Client: A histidine flanked by aromatic residues sits in the mostly helical site on my target, a bacterial nucleotidyltransferase substrate binding protein of the HI0074 family.

The target sequence is: MLDLRSLKKALEALKIAFEIYDQNLLPDHSPEKIVLRDGVIQRFEFTFELSWKTLKRYLEEYGLEKVDSLNNRDLFRIGFEQGLLDDPEVWFHYLKMRNQSSHVYDDAKATIVFASARNFQQDAQYLIERLEAKIQ

My starting nanobody is: DVQLVESGGGLVQAGGSLGLSCAASGTIAKVNAMGWYRQAPGKQREMVATSFSSGSTIYADSAKGRFTISRDNAKNTVYLQMNSLKPEDTAVYYCNYEEYSRSSSGKEYWGQGTQVTVSS

Predicted structure:
Amino acid sequence: MLDLRSLKKALEALKIAFEIYDQNLLPDHSPEKIVLRDGVIQRFEFTFELSWKTLKRYLEEYGLEKVDSLNNRDLFRIGFEQGLLDDPEVWFHYLKMRNQSSHVYDDAKATIVFASARNFQQDAQYLIERLEAKIQ
Amino acid sequence: DVQLVESGGGLVQAGGSLGLSCAASGTIAKVNAMGWYRQAPGKQREMVATSFSSGSTIYADSAKGRFTISRDNAKNTVYLQMNSLKPEDTAVYYCNYEEYSRSSSGKEYWGQGTQVTVSS
Repeated sequence: MLDLRSLKKALEALKIAFEIYDQNLLPDHSPEKIVLRDGVIQRFEFTFELSWKTLKRYLEEYGLEKVDSLNNRDLFRIGFEQGLLDDPEVWFHYLKMRNQSSHVYDDAKATIVFASARNFQQDAQYLIERLEAKIQ
Repeated sequence: DVQLVESGGGLVQAGGSLGLSCAASGTIAKVNAMGWYRQAPGKQREMVATSFSSGSTIYADSAKGRFTISRDNAKNTVYLQMNSLKPEDTAVYYCNYEEYSRSSSGKEYWGQGTQVTVSS
């Protein structure tokens, strides 16, 4: 039985992290603002990981062939074909951003990851809604 | 061997509009994304807009509603239409091109940049 509670909680935590960041009035380069930014990036990483793991669980449970050997790019393509993702190329981009988040000490890379994480929220919400529709 | 050349930068009054273009030359493998980034003096480079070969786009919050990214696949050219420009948009604008890779992040290419200056 697919359980979406963890993914929903992760996305909510990411949304809250963005709200806290956006309400903070300090300059973007201040140490406090950077800590908030890194907290957002961490929640993006976790939510992204849980998103693809949940998608993989759905595909395993609901009648696709063995998915254990699929890499994430194949997983996203299949997720699109099954009507669960809106655009696999955007999800390839999120995979790239998640891989780059290990370099958050590079402010330029962290800023790019942060901007992508903001857009990720709506795509993660879309995935949740599509999974809910499939499992009732 | 891929070179990206930006054009269309310049000086514009606040509230004005400016169109940027970026042409890619050389042999280009399958593309995943083309995008625009910018860097103002003393600030970090930030994403402005990214266009995927699928037609999907993402925008930074600072660009939404004012900027439009588009592309011409036949010419391997990406465009950024910037409207309602503000002094805060003053920056060097860079084109970025990402090749598709099945198993890992694709190779990235960066242009040399074009200056956009918005006067108050």

Consultant: That is target His93, numbering each chain sequentially rather than by an antibody scheme. All structures and binding effects here are computed, not measured.

In the binder's CDR2, Phe52 rests against target Glu89, Val90 and His93, while nearby serines hydrogen-bond to target Asp87 and Glu89. In CDR3, Glu98 and Glu108 form salt bridges with target Lys96.

Client: What does N32L do in CDR1?

Consultant: Predicted binding is much weaker. Binder Asn32 only grazes target Glu89, Phe92 and His93, yet leucine leaves no reliable binding pose. Such light contacts don't explain the loss.

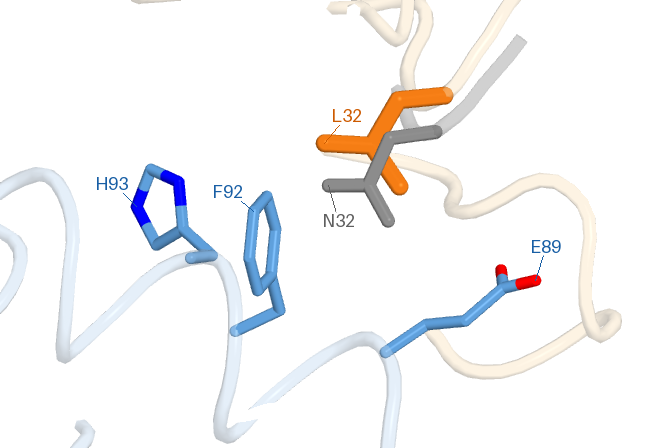
N32L is shown near target Glu89, Phe92 and His93, with the old side chain gray, the new one orange and target residues blue. Throughout, dashed lines are the polar contacts of just the one model drawn; the text follows the consensus of the predictions, so the two can differ.

Client: And F52H in CDR2?

Consultant: It underperforms badly in silico. Phenylalanine lies against target Glu89, Val90 and His93, whereas the histidine variant cannot be placed with confidence. A smaller, more polar ring probably suits this patch poorly.

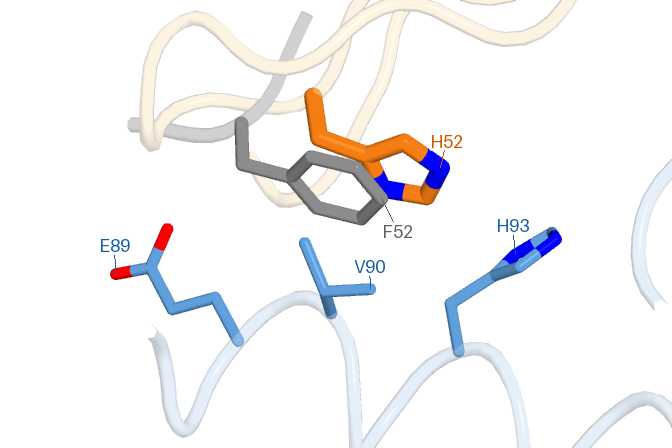
F52H is shown with target Glu89, Val90 and His93.

Client: What about S56T, in the same loop?

Consultant: Predicted binding is essentially unchanged, so serine stays. Threonine keeps the hydrogen bond to target Asp87, as its hydroxyl allows, while its packing moves from Asp87 to Val90.

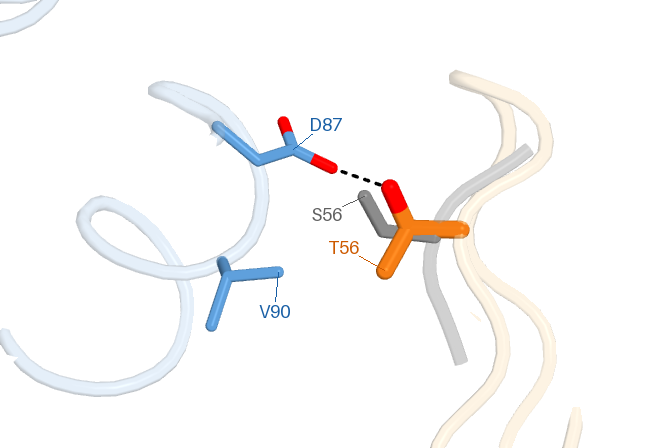
S56T is shown beside target Asp87 and Val90.

Client: How does G106A in CDR3 fare?

Consultant: It is predicted to be harmless, but isn't kept. Glycine has no stable contact, and alanine just brushes target Lys96. Binder Gln44 and Ser104 pick up contacts with target Thr111 and Asn99 respectively, without evident benefit.

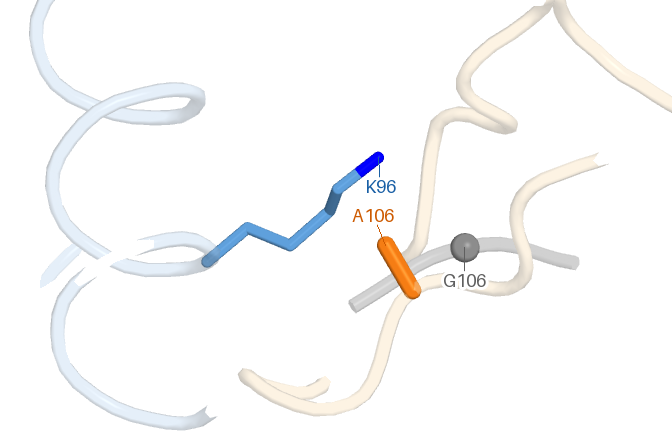
G106A is shown near target Lys96.

Client: Suppose S56V and E108I come together?

Consultant: The pair comes out far behind in the prediction, with no dependable pose. Valine cannot make the hydrogen bond to target Asp87, nor isoleucine the salt bridge to target Lys96. Either loss, or both, could be responsible.

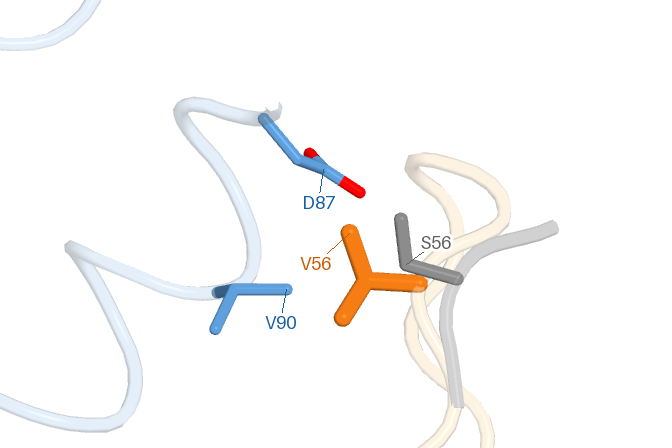
S56V is laid onto the earlier design's pose, beside target Asp87 and Val90.

Client: What of S103D with S104G, in CDR3?

Consultant: Predicted binding is much stronger, and this becomes the running best. Both serines skim target Arg73, and neither replacement holds a steady contact, but binder Val31 now packs against target Glu89 and Phe92. Glycine's flexibility or aspartate's charge may help the loop settle; the variant doesn't separate them.

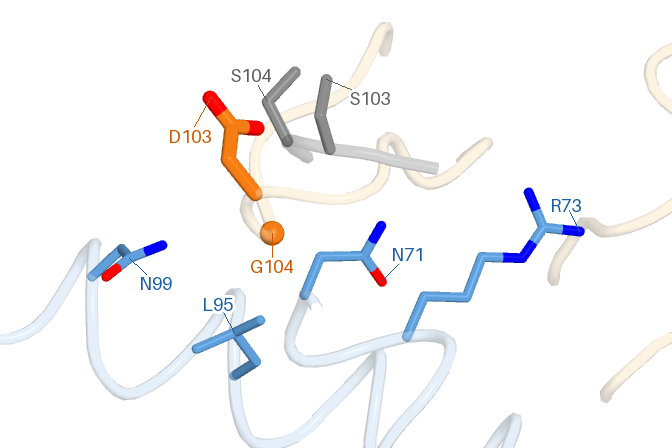
S103D and S104G are shown with target Asn71, Arg73, Leu95 and Asn99.

Client: And G104A on that design?

Consultant: It is predicted to be very harmful. Unlike glycine, alanine presses against target Phe92, Leu95 and Lys96, but the pose shifts. Despite other new contacts, binder Val31 loses its packing, and binder Asp61 stops packing against target Arg118. Since the serine design also trails, the loop may prefer no side chain here.

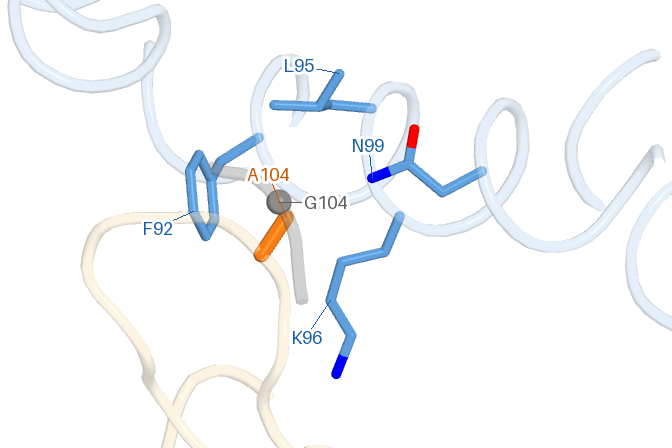
G104A is shown with target Phe92, Leu95, Lys96 and Asn99.

Client: How about F52M?

Consultant: Predicted binding is sharply reduced, and no credible pose emerges. Methionine is hydrophobic but flexible, so the patch at target Glu89, Val90 and His93 seems to need phenylalanine's shape as well as its greasiness.

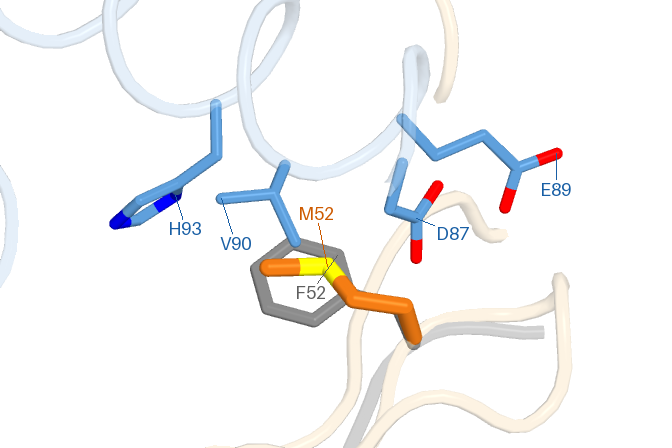
F52M is shown with target Asp87, Glu89, Val90 and His93.

Client: What does reversing a CDR3 charge with R102E do?

Consultant: It comes out level in the prediction and isn't adopted. Arginine's salt bridge to target Asp74 gives way to glancing contacts with target Asn71 and Arg73, suggesting that the bridge contributes little.

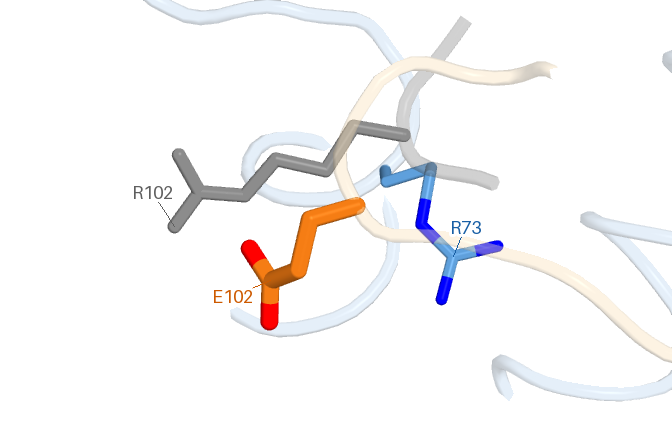
R102E is shown near target Arg73, with the old binder laid onto the new pose.

Client: And K107I, further along CDR3?

Consultant: It outperforms the running best in silico and takes its place. Neither side chain steadily touches the target, though binder Glu98 gains a hydrogen bond to target His93. The effect is presumably indirect, perhaps through loop shape or the removal of a positive charge.

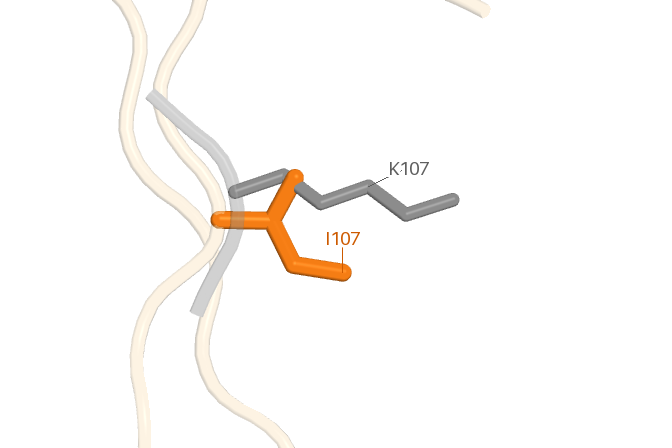
K107I is shown with no target residue close enough to draw.

Client: What happens with S101T?

Consultant: Predicted binding stays about the same, and serine remains. Both small hydroxyl side chains make only faint contact from CDR3 to target Arg73, so the added methyl apparently has little to do.

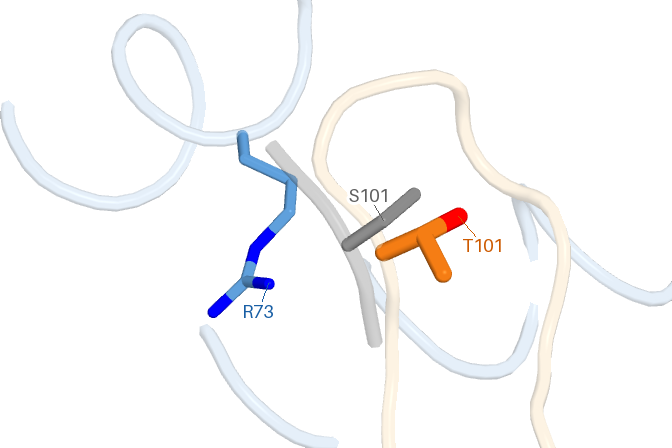
S101T is shown beside target Arg73.

Client: What about G106Q?

Consultant: This variant comes out behind in the prediction. Glutamine packs against target Lys96, which glycine only brushes. Other contacts form too, but binder Glu98 and Tyr100 lose contacts with target His93, and Tyr100 loses its backbone hydrogen bond to target Arg73. With alanine tolerated earlier, glutamine's bulk may be disturbing the loop.

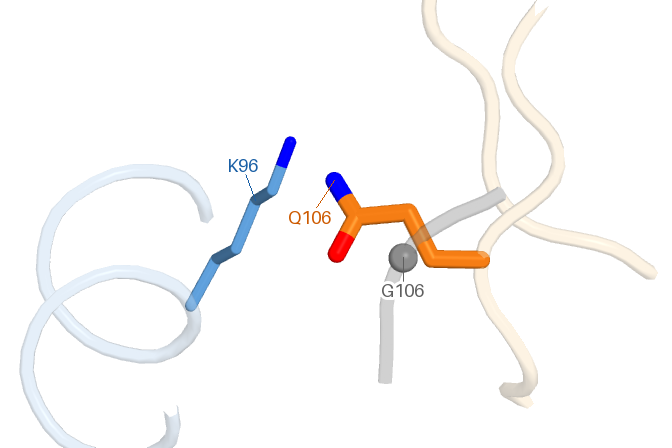
G106Q is shown beside target Lys96.

Client: How do F52Y and Y100I fare together?

Consultant: They underperform heavily in silico, leaving no trustworthy pose. The mutations alter both binder rings that meet target His93: Phe52, and Tyr100 in CDR3, which also lies against target Phe92. This variant alone can't apportion the damage.

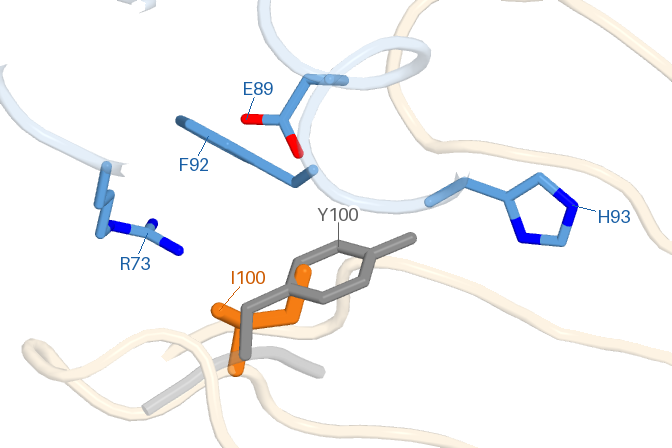
Y100I is shown with target Arg73, Glu89, Phe92 and His93.

Client: And F52Y alone?

Consultant: Predicted binding is again far weaker, with no convincing pose. One added hydroxyl is enough, perhaps because it lacks room or a partner where phenylalanine meets target Glu89, Val90 and His93.

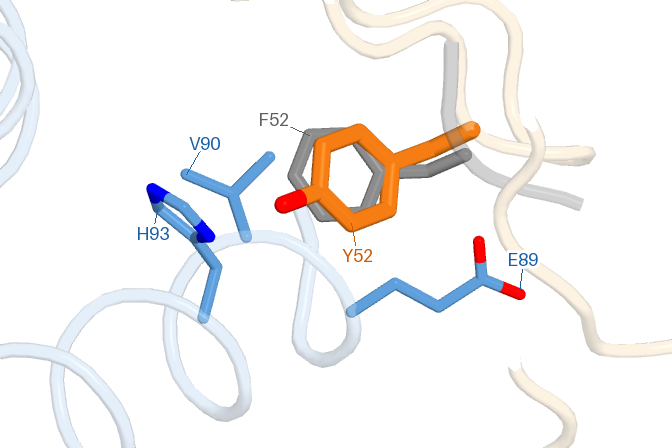
F52Y is shown with target Glu89, Val90 and His93.

Client: What does E98T do in CDR3?

Consultant: It is predicted to be helpful and joins the running best. Threonine still packs against target Lys96, but gives up glutamate's salt bridge there and its hydrogen bond to target His93. Binder Tyr100 now hydrogen-bonds to that histidine and contacts the lysine, so the shorter side chain may let the tyrosine seat better.

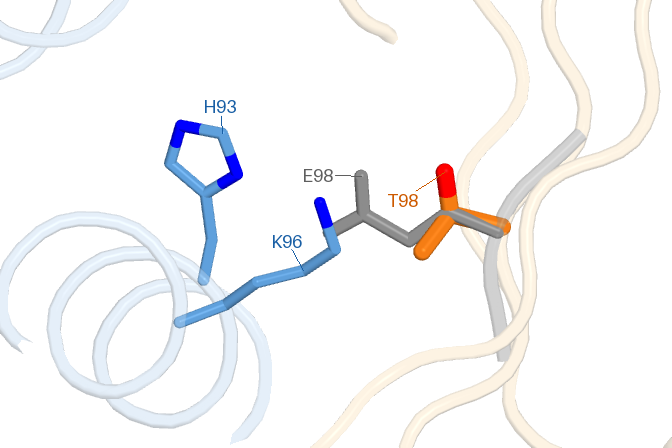
E98T is shown with target His93 and Lys96.

Client: Suppose V31I in CDR1 is paired with Y100I?

Consultant: Predicted binding is greatly reduced. Both positions lose target Phe92: binder Ile31 keeps only target Glu89, and binder Ile100 keeps only packing against target His93, without tyrosine's hydrogen bonds. Binder Arg102 moves against target Arg73 and Phe92, near the like-charged Arg77. Neither mutation can be blamed alone.

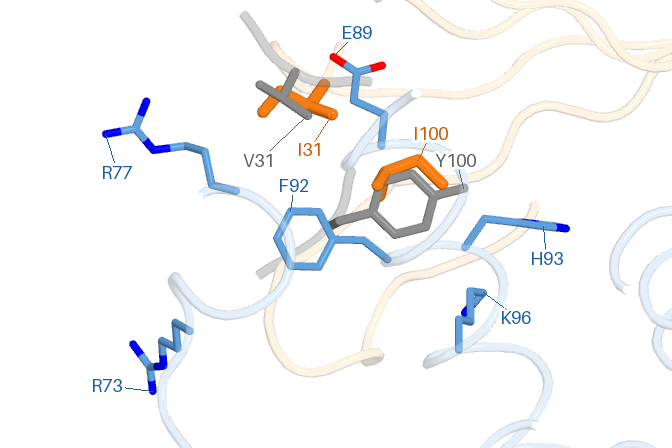
V31I and Y100I are shown with target Arg73, Arg77, Glu89, Phe92, His93 and Lys96.

Client: How about R102G?

Consultant: It is predicted to be harmless, though arginine stays. In this design arginine merely skims target Asn71 and Arg73, and glycine adds equally light touches on target Asn72 and Leu95. As with glutamate, the side chain seems to matter little.

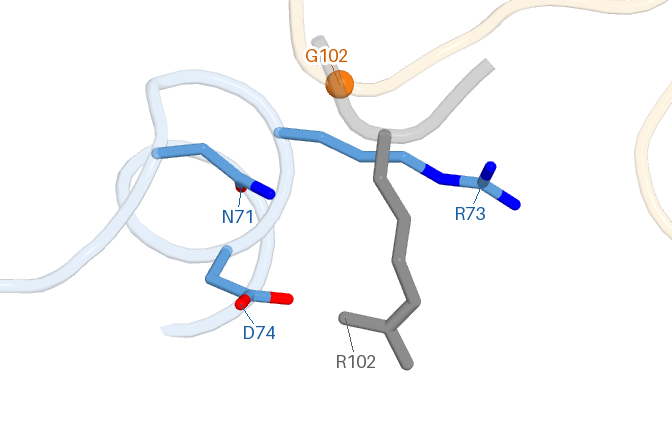
R102G is shown with target Asn71, Arg73 and Asp74.

Client: And Y100L?

Consultant: It underperforms in silico. Leucine packs against target Glu89, Phe92 and His93, but loses tyrosine's contact with Lys96, its hydrogen bond to His93 and the backbone bond to Arg73. Binder Val31 also slips off target Phe92. Hydrophobic bulk and new contacts elsewhere apparently cannot replace a ring carrying a hydroxyl.

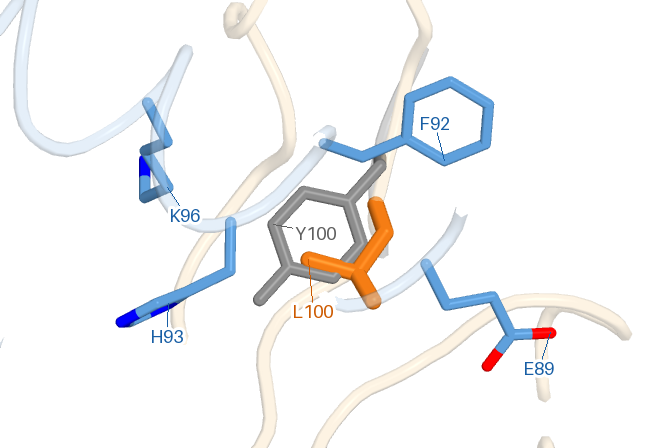
Y100L is shown with target Glu89, Phe92, His93 and Lys96.

Client: Which design is best overall?

Consultant: The one carrying E98T, S103D, S104G and K107I, whose predicted binding is much stronger than the starting nanobody's, with a confidently modelled interface.

Its sequence is: DVQLVESGGGLVQAGGSLGLSCAASGTIAKVNAMGWYRQAPGKQREMVATSFSSGSTIYADSAKGRFTISRDNAKNTVYLQMNSLKPEDTAVYYCNYTEYSRDGSGIEYWGQGTQVTVSS

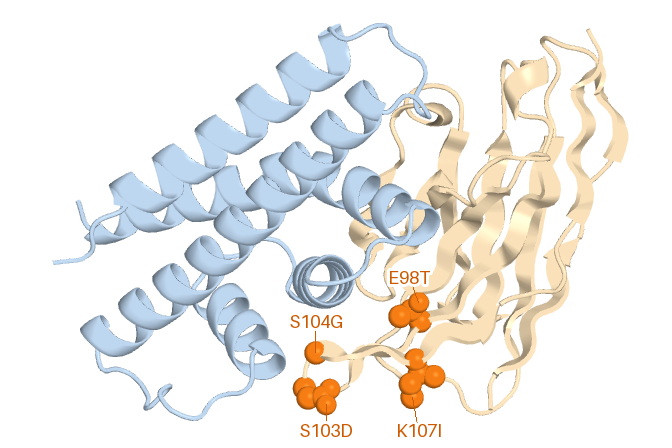
The whole final complex is shown with the target pale blue, the binder pale orange and side chains that differ from the start as orange spheres.

Client: So what does this target want from a binder?

Consultant: The predictions favor two aromatic rings around target His93. Binder position 52 needs phenylalanine, with histidine, methionine and tyrosine all far behind. Position 100 favors tyrosine, which both packs and hydrogen-bonds. Packing of binder Val31 against target Glu89 and Phe92 accompanies the better designs.

Around that core, the modelled interface is largely polar. Binder Ser53, Ser54 and Ser56 hydrogen-bond to the target's Asp87 and Glu89 patch, while binder Asp61 and Glu108 pair with target Arg118 and Lys96 respectively. Of these, only position 56 is varied alone, and it accepts threonine. Avoid making 56 and 108 hydrophobic together.

In CDR3, the predictions favor threonine over glutamate at 98, glycine at 104 alongside Asp103, a small residue at 106 and isoleucine over lysine at 107, while 101 and 102 tolerate the mutations tried. Avoid extra bulk at 104 or a long side chain at 106, where new local contacts come with losses elsewhere and weaker predicted binding.